Designing a minibinder against programmed cell death protein 6

The binder covers a largely hydrophobic surface of programmed cell death protein 6, formed by several helices, a short exposed strand and neighbouring loops. It is a 67-residue minibinder that brings two helices, a loop and a short strand of its own to this site.

Target sequence: MAAPHGMGLPDPSFLWNVFQRVDKDRSGVISDTELQQALSNGTWTPFNPATVRSILGMFDRENKGGVNFNEFTGVWKYITDWQNVFRTYDRDNSGMIDKNELKQALTGFGYRLSDQFYDTLIRKFDRQGRGQVAFDDFIQCCVVLQRLTDVFRRYDTDQDGWIQVSYEQYLCMVFSIV

Starting binder: DEEEEELEELLRVAEEVFRRFMGPPPEDPNVLVRFSPPEALMMMLDFLELAEEARRRREEERRRRQQ

Predicted starting complex, target first:
């Protein structure tokens, strides 16, 4: 399996050293608390715990409450890739992206959303209440939006972007995202 | 019993969101409704927000009972 040139995983011994520093109780499994403590959002506040749980949930294949070393290599790449994306849009290096930068990012991902929808995204995901999102909240916004889009696609029967469901199917749809 | 309370609350939240965008749920279970892409995304976002708020209220209530 080949990563893009210049975008590959670092040497396994480097990743092992990082893993050992994060795995403070030496259990061989990094918990959500340990990962949260190792992460920075650039704002001197605790990393968004919902984001930590979402990331760990993506890689914890055995549902053991954390990730082992092999799974951690996936976590490291995931976070690093998001850091590179965030830096592309955080043009003043403030550690935060505003509504226009968020719009640029999501448009670049292929979303076509209204201006009002971006106001809603900022309102729902900006935990600091400043009209901007930090790195951890940006990840959470993208993770949630992708999850909702995936659910939407399951119910889009003719690819015109409309959903046609019974009330029971509506309940199934919204319960699938919690 | 706590799981049943959580499910009942999620059902109320789902119905509230549905009413907000579509009006009352159809009485006939076979009636289909249509959602545009913006409506579907907004409904799901509103559902997530209200469900999380309800969960926080239950945690706050539990903390109060322990005093």
């Amino acid at each position: 399996m080949a990563a893009p040139h210049g975008m590959g995983l670092p040497d396994p011994s480097f990743l092992w050293n990082v893993f050992q520093r994060v795995d403070k109780d030496r259990s061989g499994v990094i918990s959500d608390t340990e990962l949260q403590q190792a992460l920075s959002n650039g704002t001197w506040t605790p990393f968004n715990p919902a984001t930590v749980r979402s990331i760990l949930g993506m890689f914890d294949r055995e549902n053991k409450g954390g990730v082992n070393f092999n799974e951690f290599t996936g976590v490291w790449k995931y976070i690093t890739d998001w850091q590179n994306v965030f830096r592309t849009y955080d043009r003043d290096n403030s550690g935060m992206i505003d509504k226009n930068e968020l719009k640029q990012a999501l448009t670049g991902f292929g979303y076509r959303l209204s201006d009002q929808f971006y106001d809603t995204l900022i309102r729902k995901f900006d935990r600091q209440g400043r009209g901007q999102v930090a790195f951890d909240d940006f990840i959470q916004c993208c993770v949630v939006l992708q999850r909702l889009t995936d659910v939407f696609r399951r119910y889009d029967t003719d690819q015109d972007g409309w959903i046609q469901v019974s009330y029971e199917q509506y309940l199934c749809m919204v319960f699938s995202i919690v | 019993d706590e799981e049943e309370e959580e499910l009942e609350e999620l059902l109320r939240v789902a119905e509230e969101v549905f009413r907000r965008f579509m009006g009352p749920p159809p009485e006939d279970p076979n009636v289909l409704v249509r959602f545009s892409p913006p409506e579907a995304l907004m409904m799901m976002l509103d559902f997530l927000e209200l469900a999380e708020e309800a969960r926080r209220r239950r945690e706050e209530e539990r903390r109060r009972r322990q005093q």

All structures and binding effects here are computed by a model, and none is measured. Each round mutates the baseline, the best design so far, which is initially the starting binder. Residues belong to the binder unless identified as the target's.

Round 1. The L10->F + F47->A + E49->R variant is predicted to associate with the target less readily than the baseline. In the second helix, F47 packs against target V174, F175, I177 and V178, whereas alanine only grazes the two valines. R49 replaces a salt bridge to target K124 with a nearby like charge. F10, in the first helix, keeps target F175 and adds V178. Lost packing and charge repulsion are both plausible costs, but this round cannot separate them. The baseline stays.

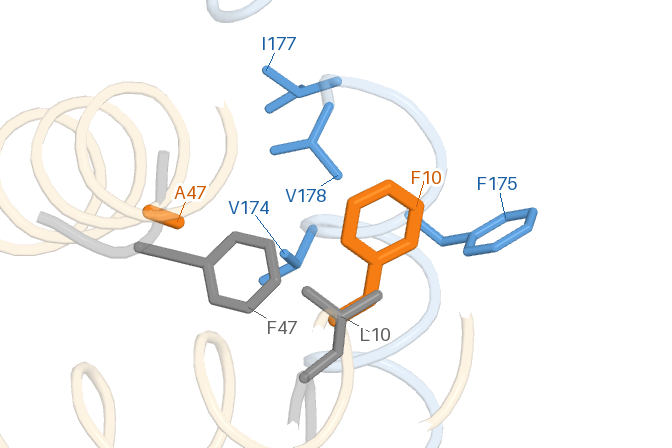
F47->A and L10->F beside target V174, F175, I177 and V178, with old side chains gray, new ones orange and target residues blue. These views use one predicted model apiece and draw its polar contacts as dashes; the text follows the consensus of the predictions, so the two can differ.

Round 2. In terms of predicted binding, L11->I + L32->V + A51->S is neither a gain nor a loss. I11, in the first helix, keeps target F175 but loses L171. In the loop, the shorter V32 retains target V165 while giving up Q164 and S166. Position 51 hardly reaches target V178 as either alanine or serine. The lost contacts appear dispensable, though the mutations are not kept.

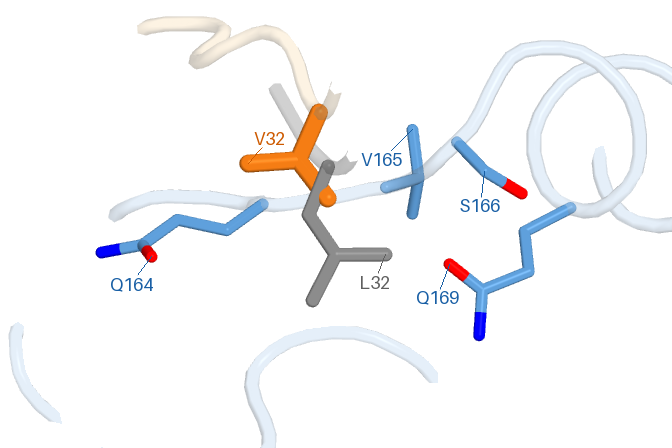
L32->V near target Q164, V165, S166 and Q169.

Round 3. Grafting L11->I alone onto the baseline leaves its modelled grip on the target about the same. Isoleucine, which branches closer to the backbone than leucine, again touches target F175 and misses L171. With the mutation isolated, we can infer that the L171 contact contributes little. L11 remains.

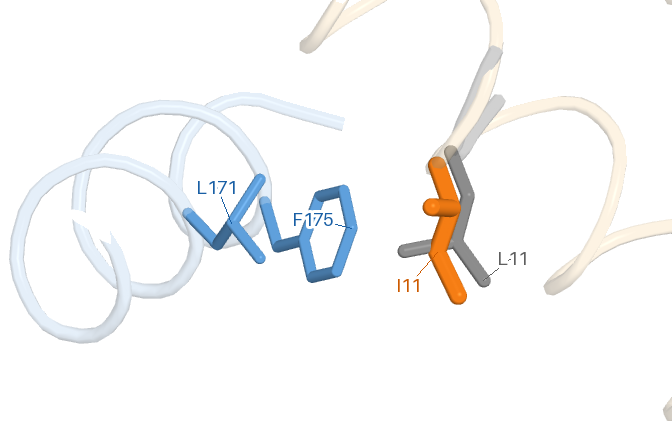
L11->I with target L171 and F175.

Round 4. The V31->T variant is expected to associate about as readily as the baseline. Threonine resembles valine in shape but carries a hydroxyl, and either residue at this loop position only skims target V165, S166 and Y167. A salt bridge between R34 and target D160 also disappears without evident cost. The mutation is set aside.

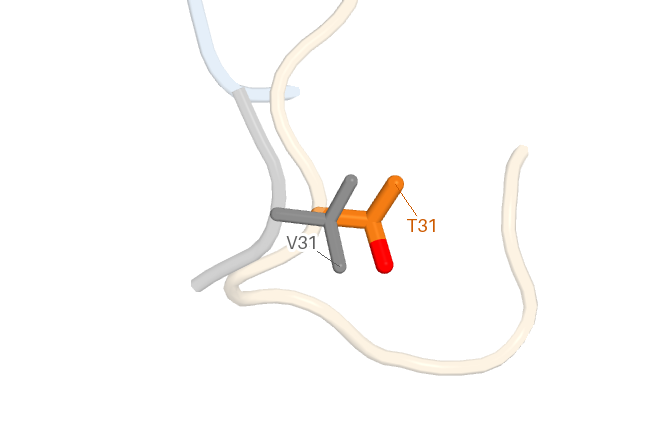
V31->T, with no target residue close enough to be drawn.

Round 5. For predicted binding, M42->F + F47->Q is a step backward, and the baseline holds. F42, in the second helix, covers target F117 and T120 just as methionine does. Polar Q47 keeps only V174 of the hydrophobic target patch that phenylalanine covers. Both variants that remove F47 fare worse, suggesting that this patch favors a large nonpolar partner, although neither tests position 47 alone.

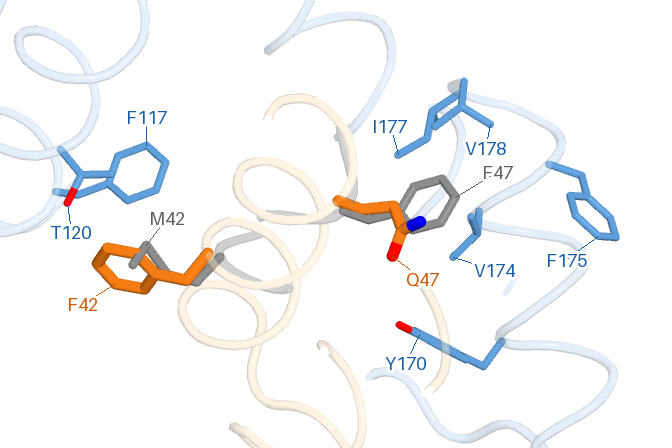
F47->Q and M42->F with target F117, T120, V174, F175, I177 and V178.

Round 6. Introducing V33->Q makes no appreciable difference to the computed grip. This strand residue loses its side-chain packing against target V165 but keeps its backbone hydrogen bond to the same residue. Strands pair through their main chains, which probably explains why a polar side chain is tolerated. V33 stays.

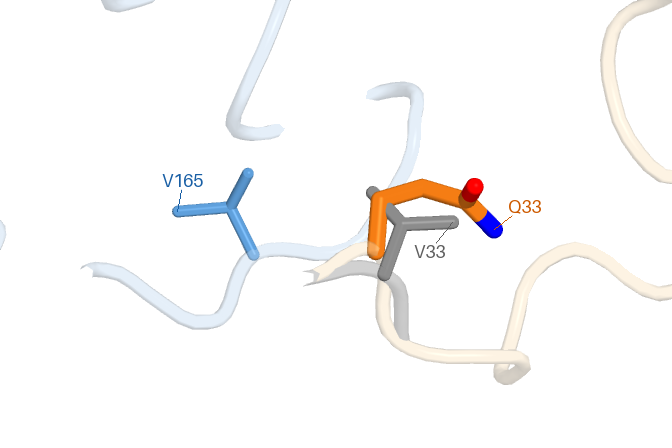
V33->Q next to target V165.

Round 7. The E9->D + F35->I variant is predicted to associate more readily and becomes the baseline. Position 9, in the first helix, has no stable target contact before or after. On the strand, I35 preserves the backbone hydrogen bond to target I163 but loses the ring's packing against target I163, V165, Y170 and M173. The contacts do not explain the gain. Beta-branched residues such as isoleucine generally suit strands, but neither mutation can be credited separately.

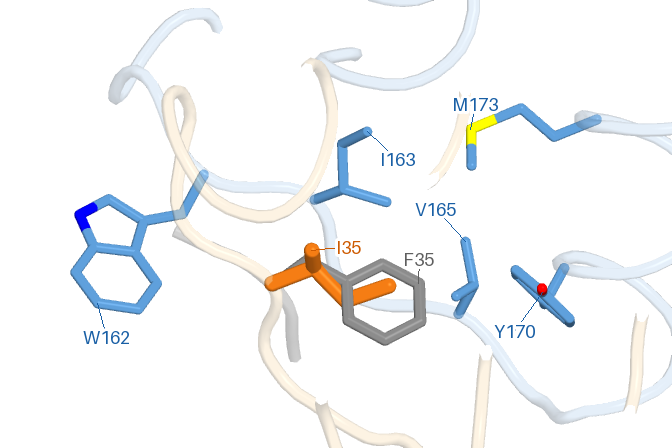
F35->I among target W162, I163, V165, Y170 and M173.

Round 8. In terms of modelled binding, P37->S is an improvement, and it is carried forward. At the start of the second helix, serine keeps proline's packing against target F152 and G161 and adds a backbone hydrogen bond to G161. Proline has no amide hydrogen to donate, so freeing this backbone group is a likely source of the gain. Elsewhere, I35 now packs against target I163, and L48 against target L148.

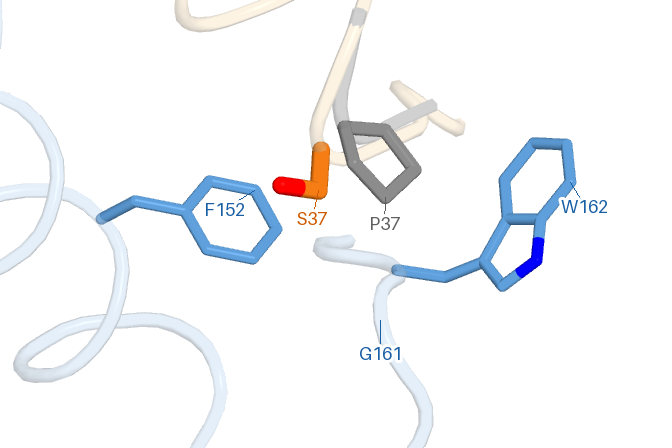
P37->S beside target F152, G161 and W162.

Round 9. Grafting A14->G + S37->Y + P38->E onto the baseline improves its predicted grip, and all three mutations are kept. Y37 retains the backbone bond to target G161, lies against target L113, T149 and F152, and hydrogen-bonds to T149. Where P38 merely brushes target F117, E38 packs against F117 and S114 and forms hydrogen bonds with S114, including its backbone. G14, in the first helix, preserves alanine's backbone bond to target Y170. The added contacts at 37 and 38 plausibly explain the gain, though individual shares are unknown.

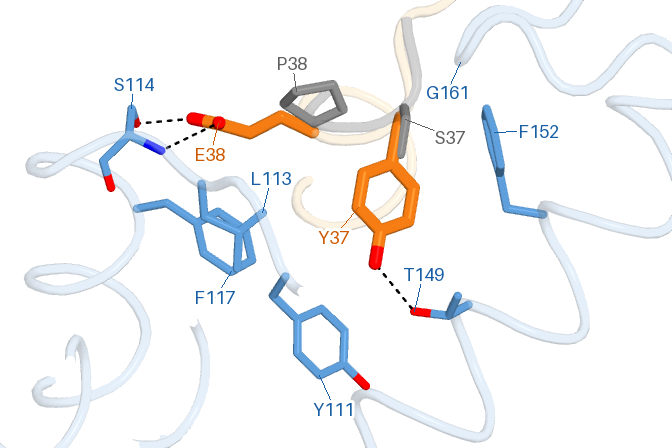
S37->Y and P38->E with target L113, S114, F117, T149, F152 and G161.

Round 10. The L32->V + I35->L + E49->K variant is computed to associate about as readily as the baseline and is not adopted. L35 keeps both the backbone bond and the packing at target I163, while V32 loses target Q164. K49 gives up the salt bridge and scarcely meets target K124. Tolerance of this charge reversal suggests that the bridge matters little, pointing further toward F47->A as the cost in round 1.

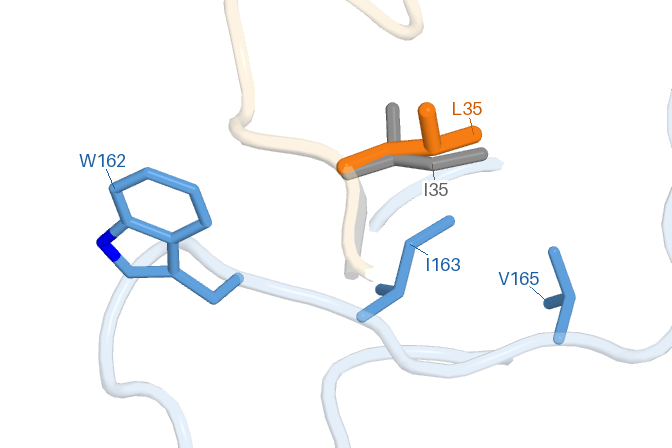
I35->L alongside target W162, I163 and V165.

Round 11. For predicted binding, F18->M + M44->I is a large step backward and is discarded. In the middle of the second helix, M44 reaches target L148, V151, M173 and I177; the shorter, branched isoleucine misses V151 and M173. In the first helix, M18 still packs against target Y167 and Y170, but the backbone bonds from positions 14 and 18 to Y170 vanish. F47 also loses target I177. Poorer filling of the hydrophobic core and a disturbed first helix could each contribute.

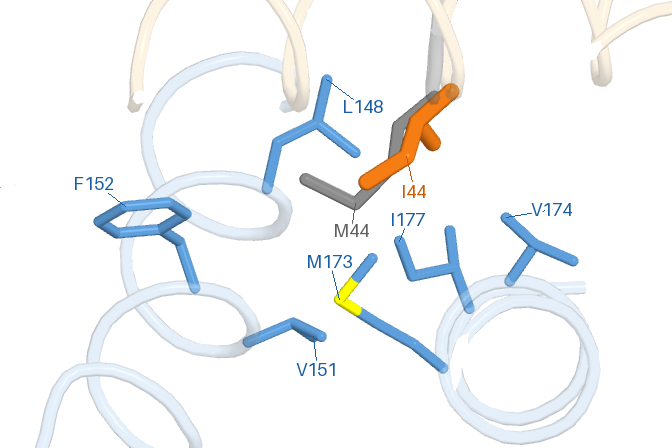
M44->I surrounded by target L148, V151, F152, M173, V174 and I177.

Round 12. Adding L7->I + E38->K + L48->H loosens the modelled grip, so the baseline stands. K38 loses the hydrogen bonds to target S114 and only grazes target R112, L113 and F117; unlike glutamate, its side chain cannot accept a hydrogen bond. The more polar H48 gives up leucine's packing against target L148 and I177. Position 7, near the start of the first helix, has little target contact to lose, making the other two mutations likelier causes.

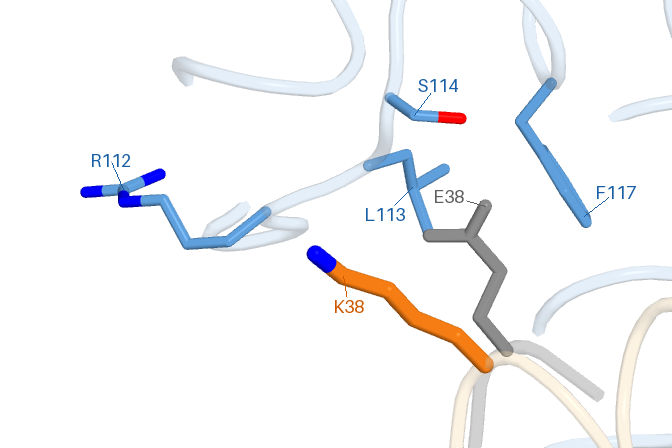
E38->K near target R112, L113, S114 and F117.

Round 13. The S36->V + M43->L variant is expected to associate as readily as the baseline, which is retained. V36, on the strand, rests against target W162 as serine does, and L43, in the second helix, takes over methionine's contact with target Y170. New packing of M22 on target Y170 and E38 on target L113 brings no evident benefit. Both mutated positions seem to allow modest changes of shape.

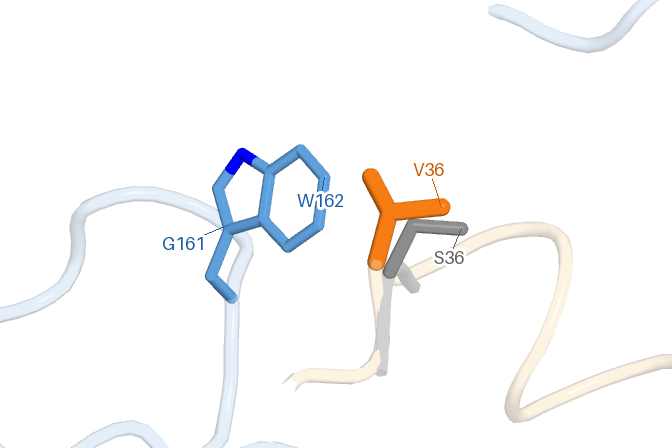
S36->V beside target G161 and W162.

Round 14. In terms of computed binding, L10->V + E49->K is neither a gain nor a loss, and it is not kept. In this baseline L10 touches target F175 and V178, while the smaller valine reaches only F175. K49 again forfeits the salt bridge to target K124, and M42 and L45 lose target T120 and F117 respectively. The result supports the view that this salt bridge is optional.

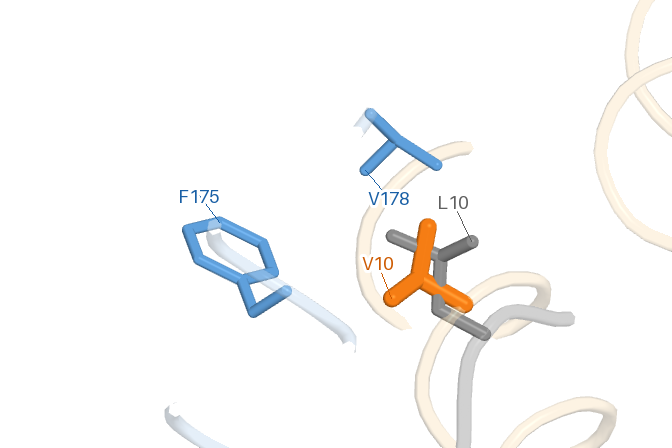
L10->V with target F175 and V178.

Round 15. Grafting L10->W onto the baseline leaves its predicted grip essentially unchanged. Tryptophan meets the same target residues as leucine, F175 and V178, so its extra bulk finds no new partner. Together with the valine variant, this suggests a site that accepts nonpolar side chains of quite different sizes. L10 remains.

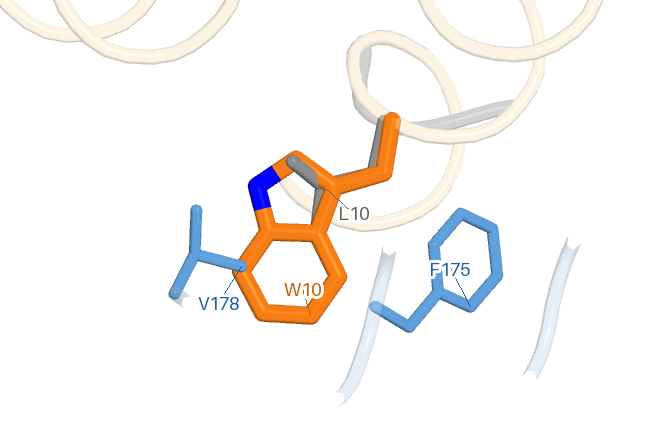
L10->W with target F175 and V178.

Round 16. The E16->R variant is predicted to associate about as readily as the baseline and is not adopted. Neither side chain at this first-helix position makes lasting contact with the target, which probably explains why reversing the charge has so little effect.

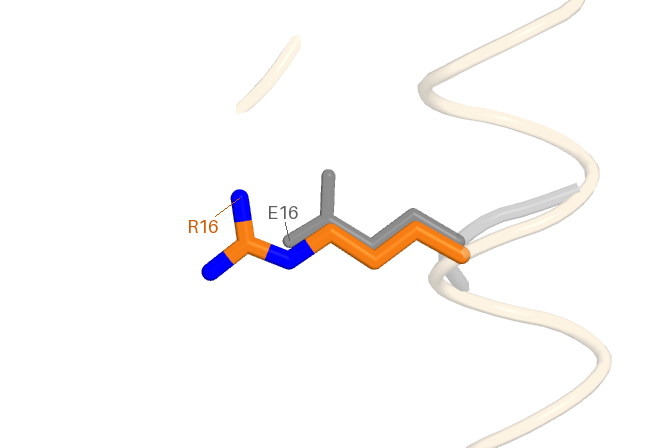
E16->R, with no target residue near enough to be shown.

The best design is the baseline established in round 9, carrying E9->D + A14->G + F35->I + P37->Y + P38->E. It is predicted to bind far better than the starting binder, and its modelled interface is confident.

Final binder: DEEEEELEDLLRVGEEVFRRFMGPPPEDPNVLVRISYEEALMMMLDFLELAEEARRRREEERRRRQQ

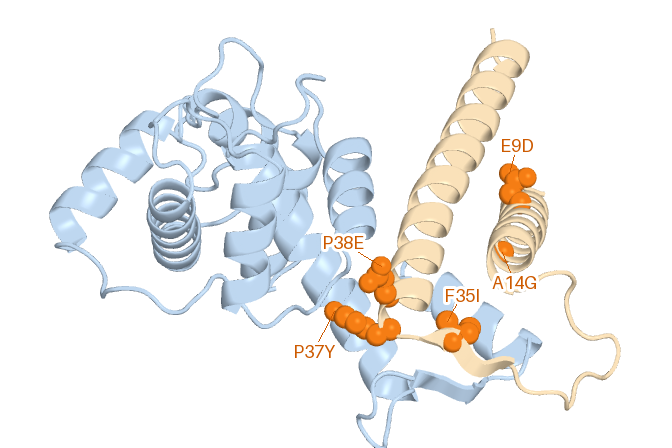
The whole final complex, with the target pale blue, the binder pale orange and side chains that differ from the start as orange spheres.

The predictions favor a hydrophobic second helix at the centre of the interface: a long, flexible M44 reaching target V151 and M173, an aromatic F47 over target V174 to V178, and leucines at 41, 45 and 48 around target L148. The first helix adds F18 against target Y167 and Y170. Variants that include shortening M44, replacing F18, or making 47 small or 47 or 48 polar fare worse, although each carries other mutations too.

Beside this core, the predictions favor backbone pairing from positions 33 and 35 to target V165 and I163, with an aliphatic side chain sufficient at 35. The clearest single lesson is to avoid proline at 37, leaving the backbone free to bond with target G161. Tyrosine there, reaching target T149 and F152, is favored in combination with a hydrogen-bond acceptor such as glutamate at 38, facing target S114, where lysine appears unsuitable. Positions 10, 11, 16, 31 to 33, 36 and 43 tolerate the neutral substitutions described above, and the salt bridge from 49 to target K124 appears dispensable.